We start with a nanobody of 125 residues, modeled against a bacterial TNase-like domain-containing protein. Its CDR3 loop lies along one strand of the target, while CDR1, CDR2 and a little of the framework cover a neighboring strand.

Here is the target: MIGAVIMCLVVAASDADTVRCADGRRVRLAGISALERDGSCNSRPYCPAMRHKQAQPIAARLTLGRTIAFRVVGKSYDRDVGENKALRCALVQSGAAVEWPRYMRRYRLRGCGR

And here is the starting nanobody: QVQLQESGGGLVQAGGSLRLSCAASGHTISNYIVGWFRQAPGKEREFVGAISPSEGPTSYADSVKDRFTISRDNAKNTVYLEMNNLKPEDTAVYYCAAELYEIGILSPNGDTQYWGQGTQVTVSS

This is the structural model for those sequences.
Amino acid sequence: MIGAVIMCLVVAASDADTVRCADGRRVRLAGISALERDGSCNSRPYCPAMRHKQAQPIAARLTLGRTIAFRVVGKSYDRDVGENKALRCALVQSGAAVEWPRYMRRYRLRGCGR
Amino acid sequence: QVQLQESGGGLVQAGGSLRLSCAASGHTISNYIVGWFRQAPGKEREFVGAISPSEGPTSYADSVKDRFTISRDNAKNTVYLEMNNLKPEDTAVYYCAAELYEIGILSPNGDTQYWGQGTQVTVSS
């Protein structure tokens, strides 16, 4: 439900922009994009340089075993789109993901410099 | 500036119930996420469950799901952990921790989180 908060105990971070919660939900991180496993970028021209094999362990270190509050801002297929500014900015600052301007605007998210 | 104090631990028979309290002082915790963690001898501290501000969503570790319930009473500045159908493997020191909802991340070893001192729960067979 958009506007709701979910408390996610992270049990998997399959890539740098999606986590799986202990209750089975998948959360797509709002406003950012990471490269797919095959190196493709859906957010052109806003693509991170960091490949999946480097980005995924960073995302795992930032998320696995942690409980993260996500504000639901949308839905993407079978995933909730969830916002947590501290996590988003940690991933952007690490280079594992980049901000995707269209979705930053759509979800009215503030950039990491503020 | 926030001090947390757990209470309510003790010895209980397997199958029994116990209610822990995490009382906060120094500042209201109504805009904090609050979590419970536990540490058995020789093991790493592990997540038990957490509650968001107000009466918002909860999250639980699989090992305690459906047996433990977290609630909060903002008027008393206190968070509770109600433990039912206790098992010997629930024996541990239980800690509460708090982090601002704006940050919204709790971890078992978070240095920036406020921590209580712990309360012992012992479940005998």
């Amino acid at each position: 439900m958009i506007g709701a908060v979910i408390m996610c105990l992270v049990v998997a971070a399959s890539d740098a922009d999606t986590v799986r919660c202990a209750d089975g939900r998948r959360v797509r991180l709002a406003g950012i994009s990471a490269l797919e496993r095959d190196g493709s970028c859906n957010s052109r021209p806003y693509c991170p340089a960091m490949r999946h094999k480097q980005a995924q362990p960073i995302a795992a270190r930032l998320t696995l075993g942690r409980t993260i509050a996500f504000r639901v801002v949308g839905k993407s297929y079978d995933r909730d789109v969830g916002e947590n500014k501290a996590l988003r900015c940690a991933l952007v600052q690490s280079g594992a993901a980049v901000e995707w301007p269209r979705y930053m605007r759509r979800y009215r998210l503030r950039g990491c410099g503020r | 500036q926030v001090q947390l104090q757990e209470s309510g631990g003790g010895l209980v028979q397997a199958g029994g119930s116990l209610r822990l309290s995490c009382a906060a002082s120094g500042h209201t915790i109504s805009n904090y996420i609050v979590g419970w963690f536990r540490q058995a001898p020789g093991k790493e501290r592990e997540f038990v469950g957490a509650i968001s501000p107000s009466e918002g969503p909860t999250s639980y570790a699989d090992s305690v799901k459906d047996r433990f319930t977290i609630s909060r009473d903002n008027a008393k500045n206190t968070v509770y952990l109600e433990m039912n159908n206790l098992k010997p493997e629930d024996t541990a020191v239980y800690y509460c921790a708090a982090e601002l909802y704006e940050i919204g991340i709790l971890s078992p070893n978070g240095d920036t989180q406020y921590w209580g001192q712990g309360t012992q729960v012992t479940v005998s067979s």

All structures and effects on binding are computed, and none has been tested by experiment. Numbering runs sequentially along each chain, rather than by an antibody scheme.

In the binder's CDR3, the backbones of Gly104 and Leu106 hydrogen-bond to those of target Ala69 and Thr67, and the backbones of Ile103 and Gly104 bond to target Asn84. Nearby, binder Ile33, Ser52 and Ser59 gather around target Met7. Each variant is made from the best design so far, the incumbent, and compared with it.

The first variant is Ile103Leu, at a CDR3 residue whose backbone bonds to target Asn84. Should this substitution be made, recognition of the target is predicted to deteriorate sharply, so we keep the starting design. The variant cannot be placed reliably on the target. A backbone contact does not explain such sensitivity, though isoleucine, branching closer to the main chain, may help shape the loop.

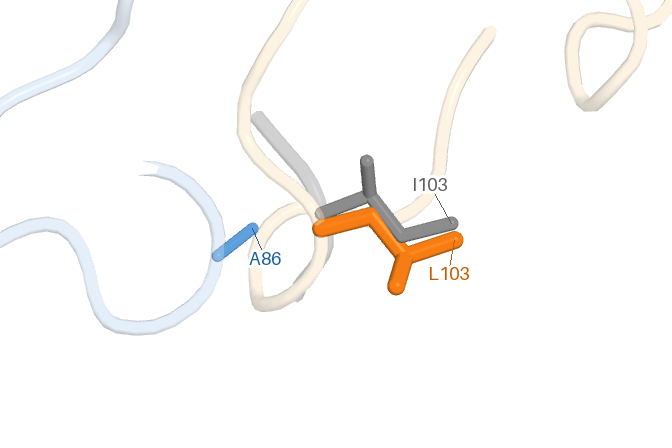
Ile103Leu near target Ala86, with the old side chain in gray, the new one in orange and the target in blue. Only one of the repeated predictions is pictured each time, with dashes for its possible hydrogen bonds; the discussion ignores those that don't recur across predictions.

Next, Ala50Ser in CDR2 comes with Tyr101Asp in CDR3. The alanine grazes target Met7 and Thr67, and the tyrosine rests on target Val5 and Ala69. The modeled interaction loses a great deal of strength against the incumbent, and no dependable arrangement emerges. A charge on that nonpolar patch is a plausible cause, but either substitution could be responsible.

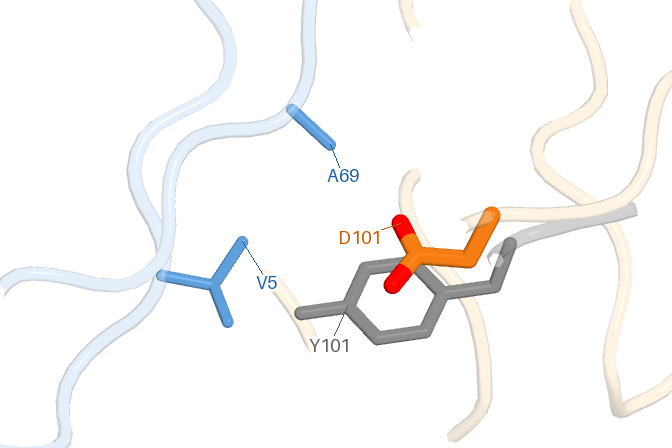
Tyr101Asp laid onto the incumbent's pose, beside target Val5 and Ala69.

Now Ile103Leu is paired with Ser107Gly, changing both the residue bonded to target Asn84 and a CDR3 serine lying against target Arg66. The predicted affinity, set against the incumbent, comes out far behind. The new contacts are uncertain, and since Ile103Leu does comparable harm alone, we learn little about the glycine.

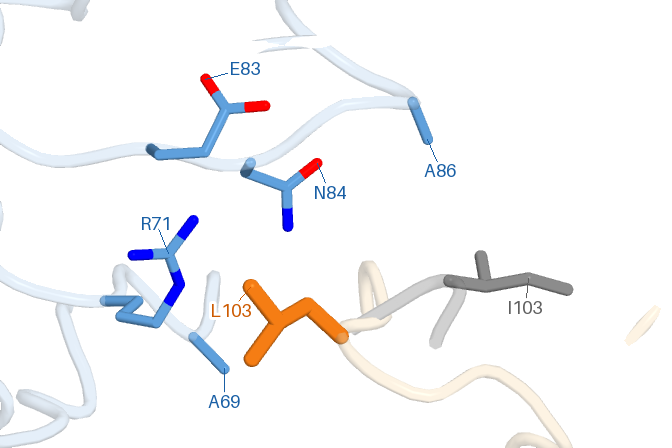
Ile103Leu laid onto the incumbent's pose, near target Ala69, Asn84 and Ala86.

Over in CDR2, Ser52Asp replaces a serine that sits against target Met7. The likely effect is that binding gets much weaker. The model finds no convincing fit, perhaps because a carboxylate beside methionine would shed water without gaining a partner for its charge.

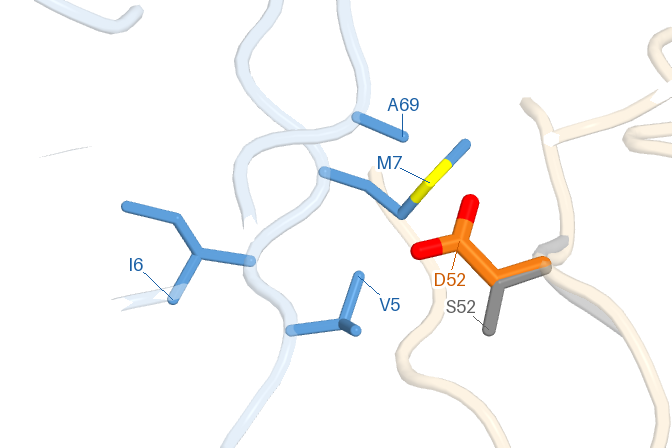
Ser52Asp laid onto the incumbent's pose, with target Val5, Ile6, Met7 and Ala69.

Leu106Phe puts an aromatic ring on the CDR3 residue whose backbone pairs with target Thr67. Following this substitution, the target is expected to be bound far worse than by the incumbent. The complex is left poorly defined. Phenylalanine has the same backbone groups to offer, so its broad, rigid ring may be what disturbs the pairing.

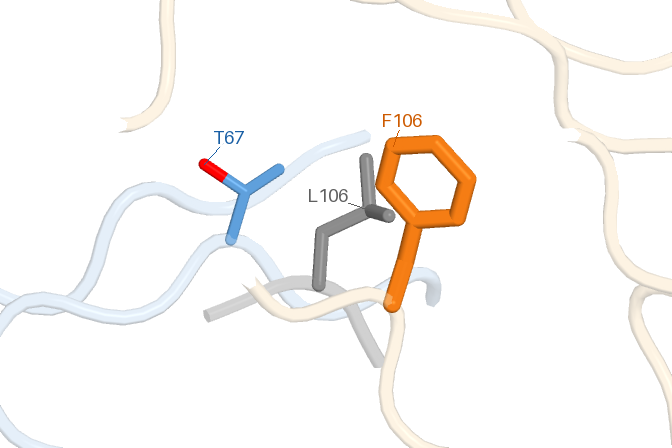
Leu106Phe beside target Thr67.

Pro57Met changes a CDR2 proline that leans on target Val5. With this substitution, predicted recognition deteriorates greatly, and the nanobody has no clear placement. Methionine is a reasonable chemical partner for valine, which suggests that the difficulty lies in its length or in the shape of the loop.

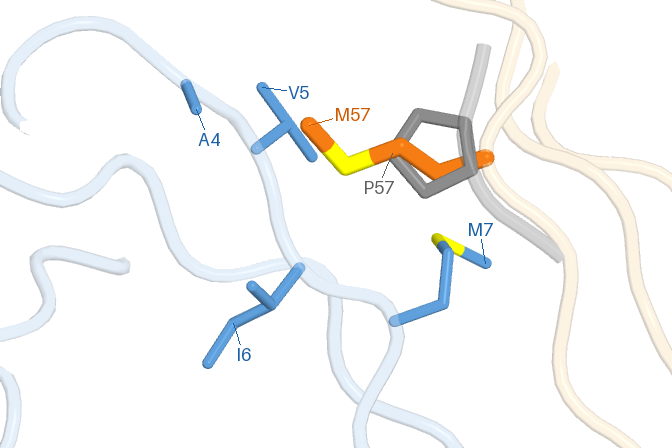
Pro57Met laid onto the incumbent's pose, along target Ala4 to Met7.

The next variant combines Ser59Asp with Ile103Leu. Ser59, in CDR2, touches target Met7 and hydrogen-bonds to its backbone, while Ile103 bonds to target Asn84. The computed interaction loses much of its strength against the incumbent. We have no trustworthy contacts to inspect, and with Ile103Leu present, the aspartate cannot be judged separately.

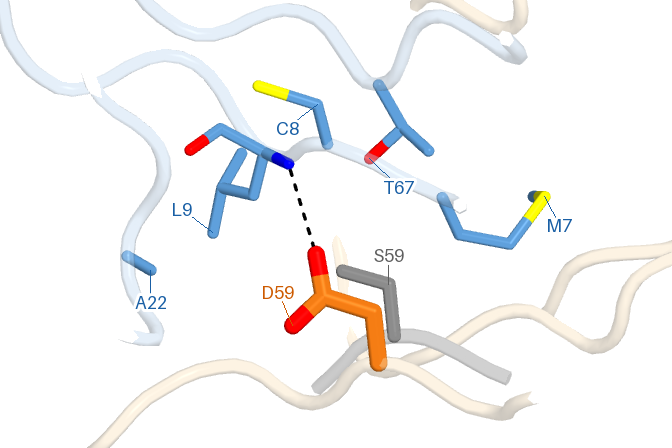
Ser59Asp among target Met7, Cys8, Leu9, Ala22 and Thr67.

Ser107Tyr swaps the small CDR3 side chain against target Arg66 for a large aromatic one. In predicted affinity, this variant comes out far behind the incumbent. Tyrosine can stack on arginine, but no reliable complex shows that happening here. There may simply be too little room for the ring.

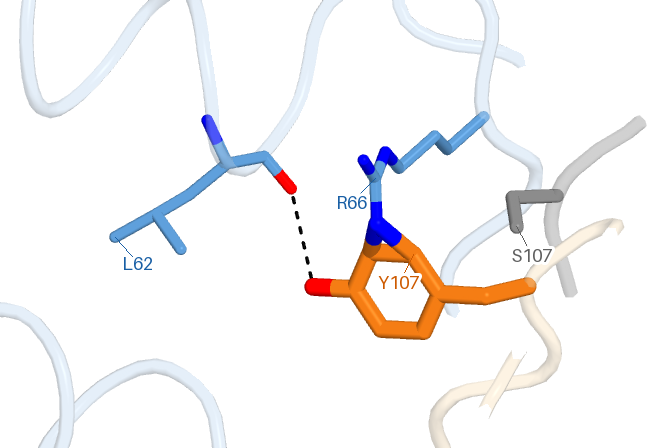
Ser107Tyr with target Leu62 and Arg66.

Gly104Ser adds a side chain where the CDR3 backbone bonds to both target Ala69 and Asn84. The expected effect is much weaker binding, and the model no longer settles on an orientation. Glycine permits close approaches and backbone angles that other residues find difficult, and these bonds may depend on that freedom.

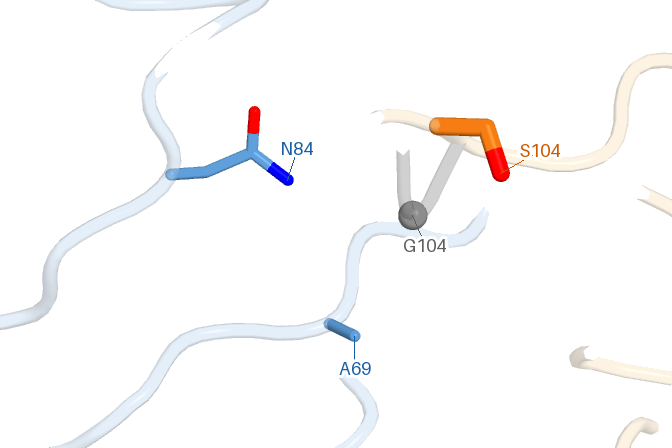
Gly104Ser laid onto the incumbent's pose, by target Ala69 and Asn84.

Ser59Asn stands alone, putting a neutral amide in place of the hydroxyl beside the backbone of target Met7. Following it, the target is predicted to be bound worse than by the incumbent. Where the amide ends up is unclear. Asparagine can also form hydrogen bonds, so its greater size may be the obstacle.

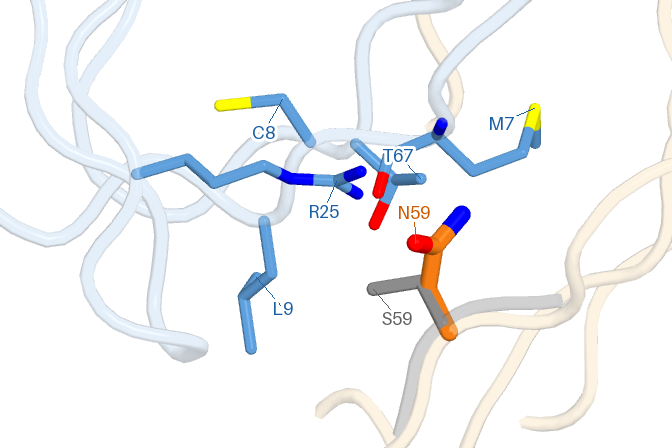
Ser59Asn laid onto the incumbent's pose, near target Met7, Cys8 and Leu9.

Tyr101Asn exchanges the CDR3 ring covering target Val5 and Ala69 for a short polar group. Should it be made, modeled recognition deteriorates, and the starting design remains the incumbent. The new contacts cannot be assigned with confidence, but an amide is probably a poor companion for two hydrocarbon side chains.

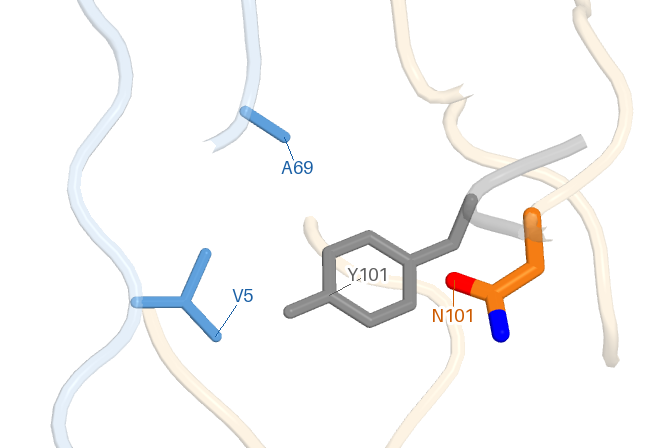
Tyr101Asn facing target Val5 and Ala69.

Pro57Leu and Gly104Tyr come together, altering the proline on target Val5 and the glycine bonded to target Ala69 and Asn84. The predicted interaction loses strength heavily against the incumbent, with no credible binding geometry. Since even serine is poorly tolerated at binder position 104, tyrosine is a natural suspect, although the leucine may contribute.

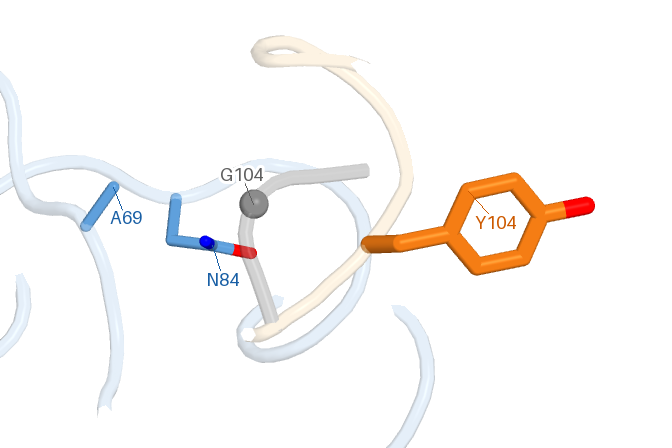
Gly104Tyr beside target Ala69 and Asn84.

Pro57Gly removes the CDR2 ring that leans on target Val5. The predicted affinity, set against the incumbent, comes out ahead, and we carry this substitution forward. The glycine only brushes target Val5 and Met7, so added packing is an unlikely explanation. Taken with the methionine result, it suggests that this loop benefits from less bulk or more backbone freedom.

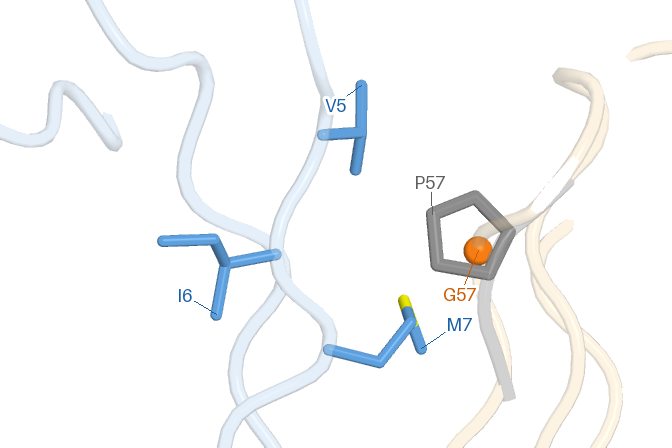
Pro57Gly alongside target Val5, Ile6 and Met7.

On this new incumbent, Ile33Arg changes the CDR1 residue that presses against target Met7. The likely effect is that binding gets far weaker. No well-defined complex results, presumably because a long, charged side chain cannot replace the compact, oily surface that isoleucine offers methionine.

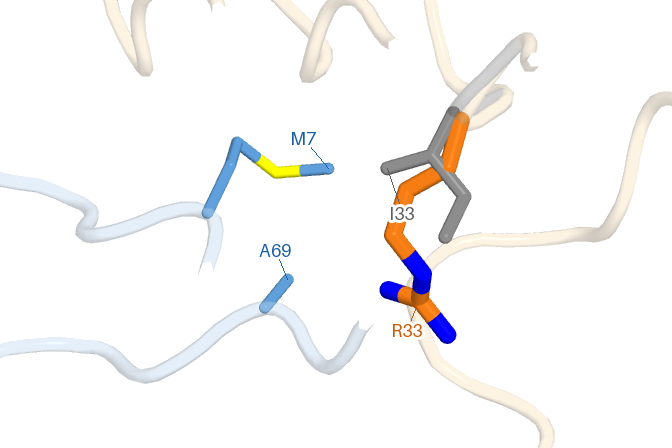
Ile33Arg laid onto the incumbent's pose, with target Met7 and Ala69.

Back in CDR3, Tyr101Gly removes the ring over target Val5 and Ala69, while Leu106Arg puts a charge on the residue paired with target Thr67. Following both, the target is expected to be bound far worse than by the incumbent. The placement becomes unreliable. Lost nonpolar cover, a looser loop and an ill-fitting arginine are all possible causes, and this variant cannot separate them.

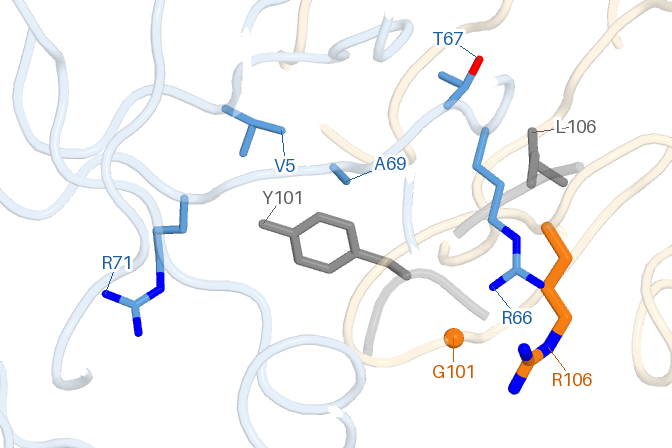
Tyr101Gly and Leu106Arg laid onto the incumbent's pose, near target Val5, Arg66, Thr67 and Ala69.

Tyr101Leu is paired with Asp111Gly, also in CDR3. The tyrosine lies on target Val5 and Ala69, whereas the aspartate has no consistent contact with the target. Should both be made, predicted recognition improves greatly, and the pair joins Pro57Gly in the incumbent.

The leucine touches those two target residues only lightly, the glycine finds no lasting partner, and binder Ser59 loses its hydrogen bond to target Met7. So the contacts do not explain the gain. Leucine may keep the site nonpolar with less bulk, or glycine may relax the loop, but neither can be credited alone.

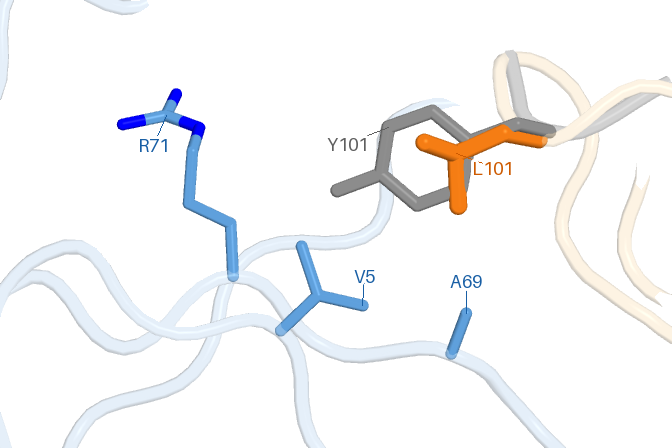
Tyr101Leu with target Val5, Ala69 and Arg71.

Now take Ile105Thr with Ser107Ile. In CDR3, Ile105 nestles against target Arg66 and Ile68, and Ser107 also meets that arginine. The modeled interaction loses a great deal of strength against the incumbent, leaving the contacts undetermined. Threonine may offer too little nonpolar surface, or the new isoleucine may crowd a site that also disfavors tyrosine.

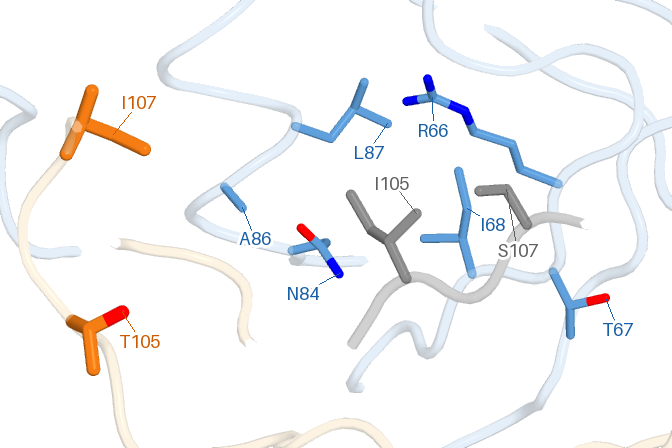
Ile105Thr and Ser107Ile laid onto the incumbent's pose, near target Arg66, Thr67 and Ile68.

Leu106Tyr places a phenol ring on the residue whose backbone pairs with target Thr67. Its computed affinity comes out far behind the incumbent's, and the model cannot seat it convincingly. Phenylalanine and tyrosine now agree, which suggests that an aromatic ring fits poorly here, with or without a hydroxyl.

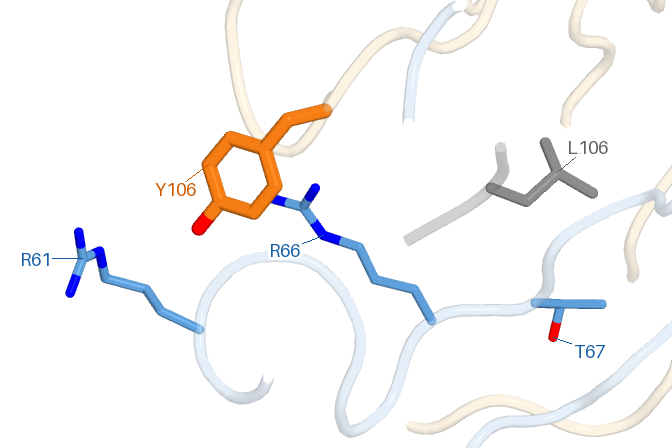
Leu106Tyr with target Arg61, Arg66 and Thr67.

Glu55Gly removes an acidic CDR2 side chain that has no regular partner on the target. The likely effect is that binding gets stronger, and this variant becomes the incumbent. The glycine makes no sustained contact either, but binder Ser52 and Leu101 now both rest against target Val5. The benefit therefore seems indirect, with a more flexible or less charged loop perhaps letting other residues settle closer.

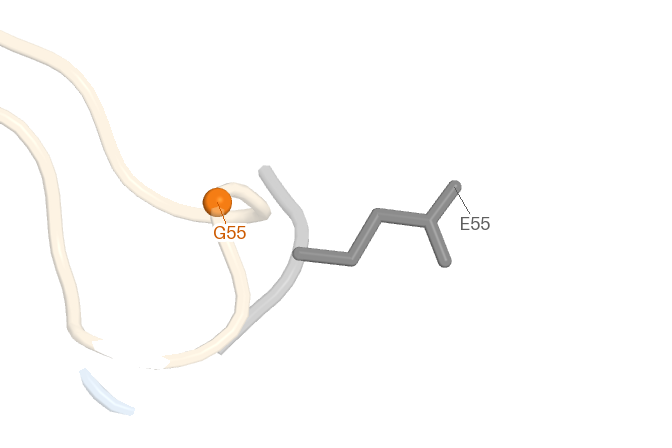
Glu55Gly, with no target residue close enough to be drawn.

The best design overall thus carries Glu55Gly, Pro57Gly, Tyr101Leu and Asp111Gly. It is predicted to bind far better than the starting nanobody, and its interface is modeled with confidence.

Here is its sequence: QVQLQESGGGLVQAGGSLRLSCAASGHTISNYIVGWFRQAPGKEREFVGAISPSGGGTSYADSVKDRFTISRDNAKNTVYLEMNNLKPEDTAVYYCAAELLEIGILSPNGGTQYWGQGTQVTVSS

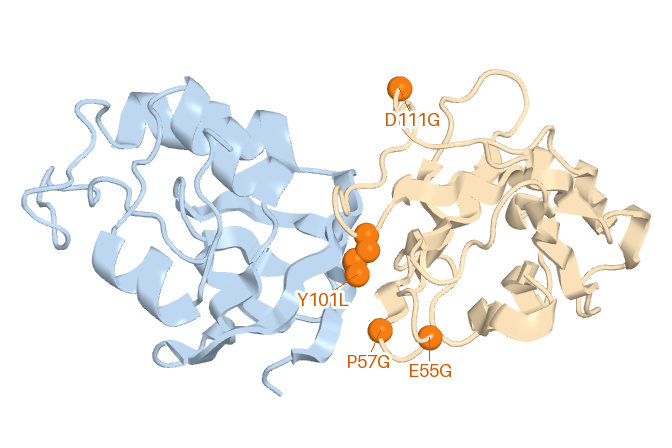
The final complex, with the target in pale blue, the binder in pale orange and the side chains that differ from the start as orange spheres.

So what does this target want from a binder? The predictions favor a CDR3 whose backbone bonds to target Thr67, Ala69 and Asn84, presented by isoleucine at 103, glycine at 104 and leucine at 106. Alongside them, the best design keeps nonpolar Ile105 against target Arg66 and Ile68, and small Ser107 against the same arginine. Aromatic rings at binder positions 106 and 107 are disfavored, as are changes as modest as Ile103Leu and Gly104Ser.

Around target Val5 and Met7, the predictions favor uncharged binder side chains: nonpolar ones at 33 and 101, and small serines at 52 and 59, although the hydrogen bond from Ser59 appears dispensable. Framework Phe47 covers target Leu9 and Thr67 in both the starting and final designs, but no variant tests it. The things to avoid on this side of the binder are arginine at 33, aspartate at 52, a long side chain at 57 and a short polar one at 101. In CDR2, the models prefer glycine at 55 and 57, where the benefit seems to come from letting the existing interface fit more comfortably.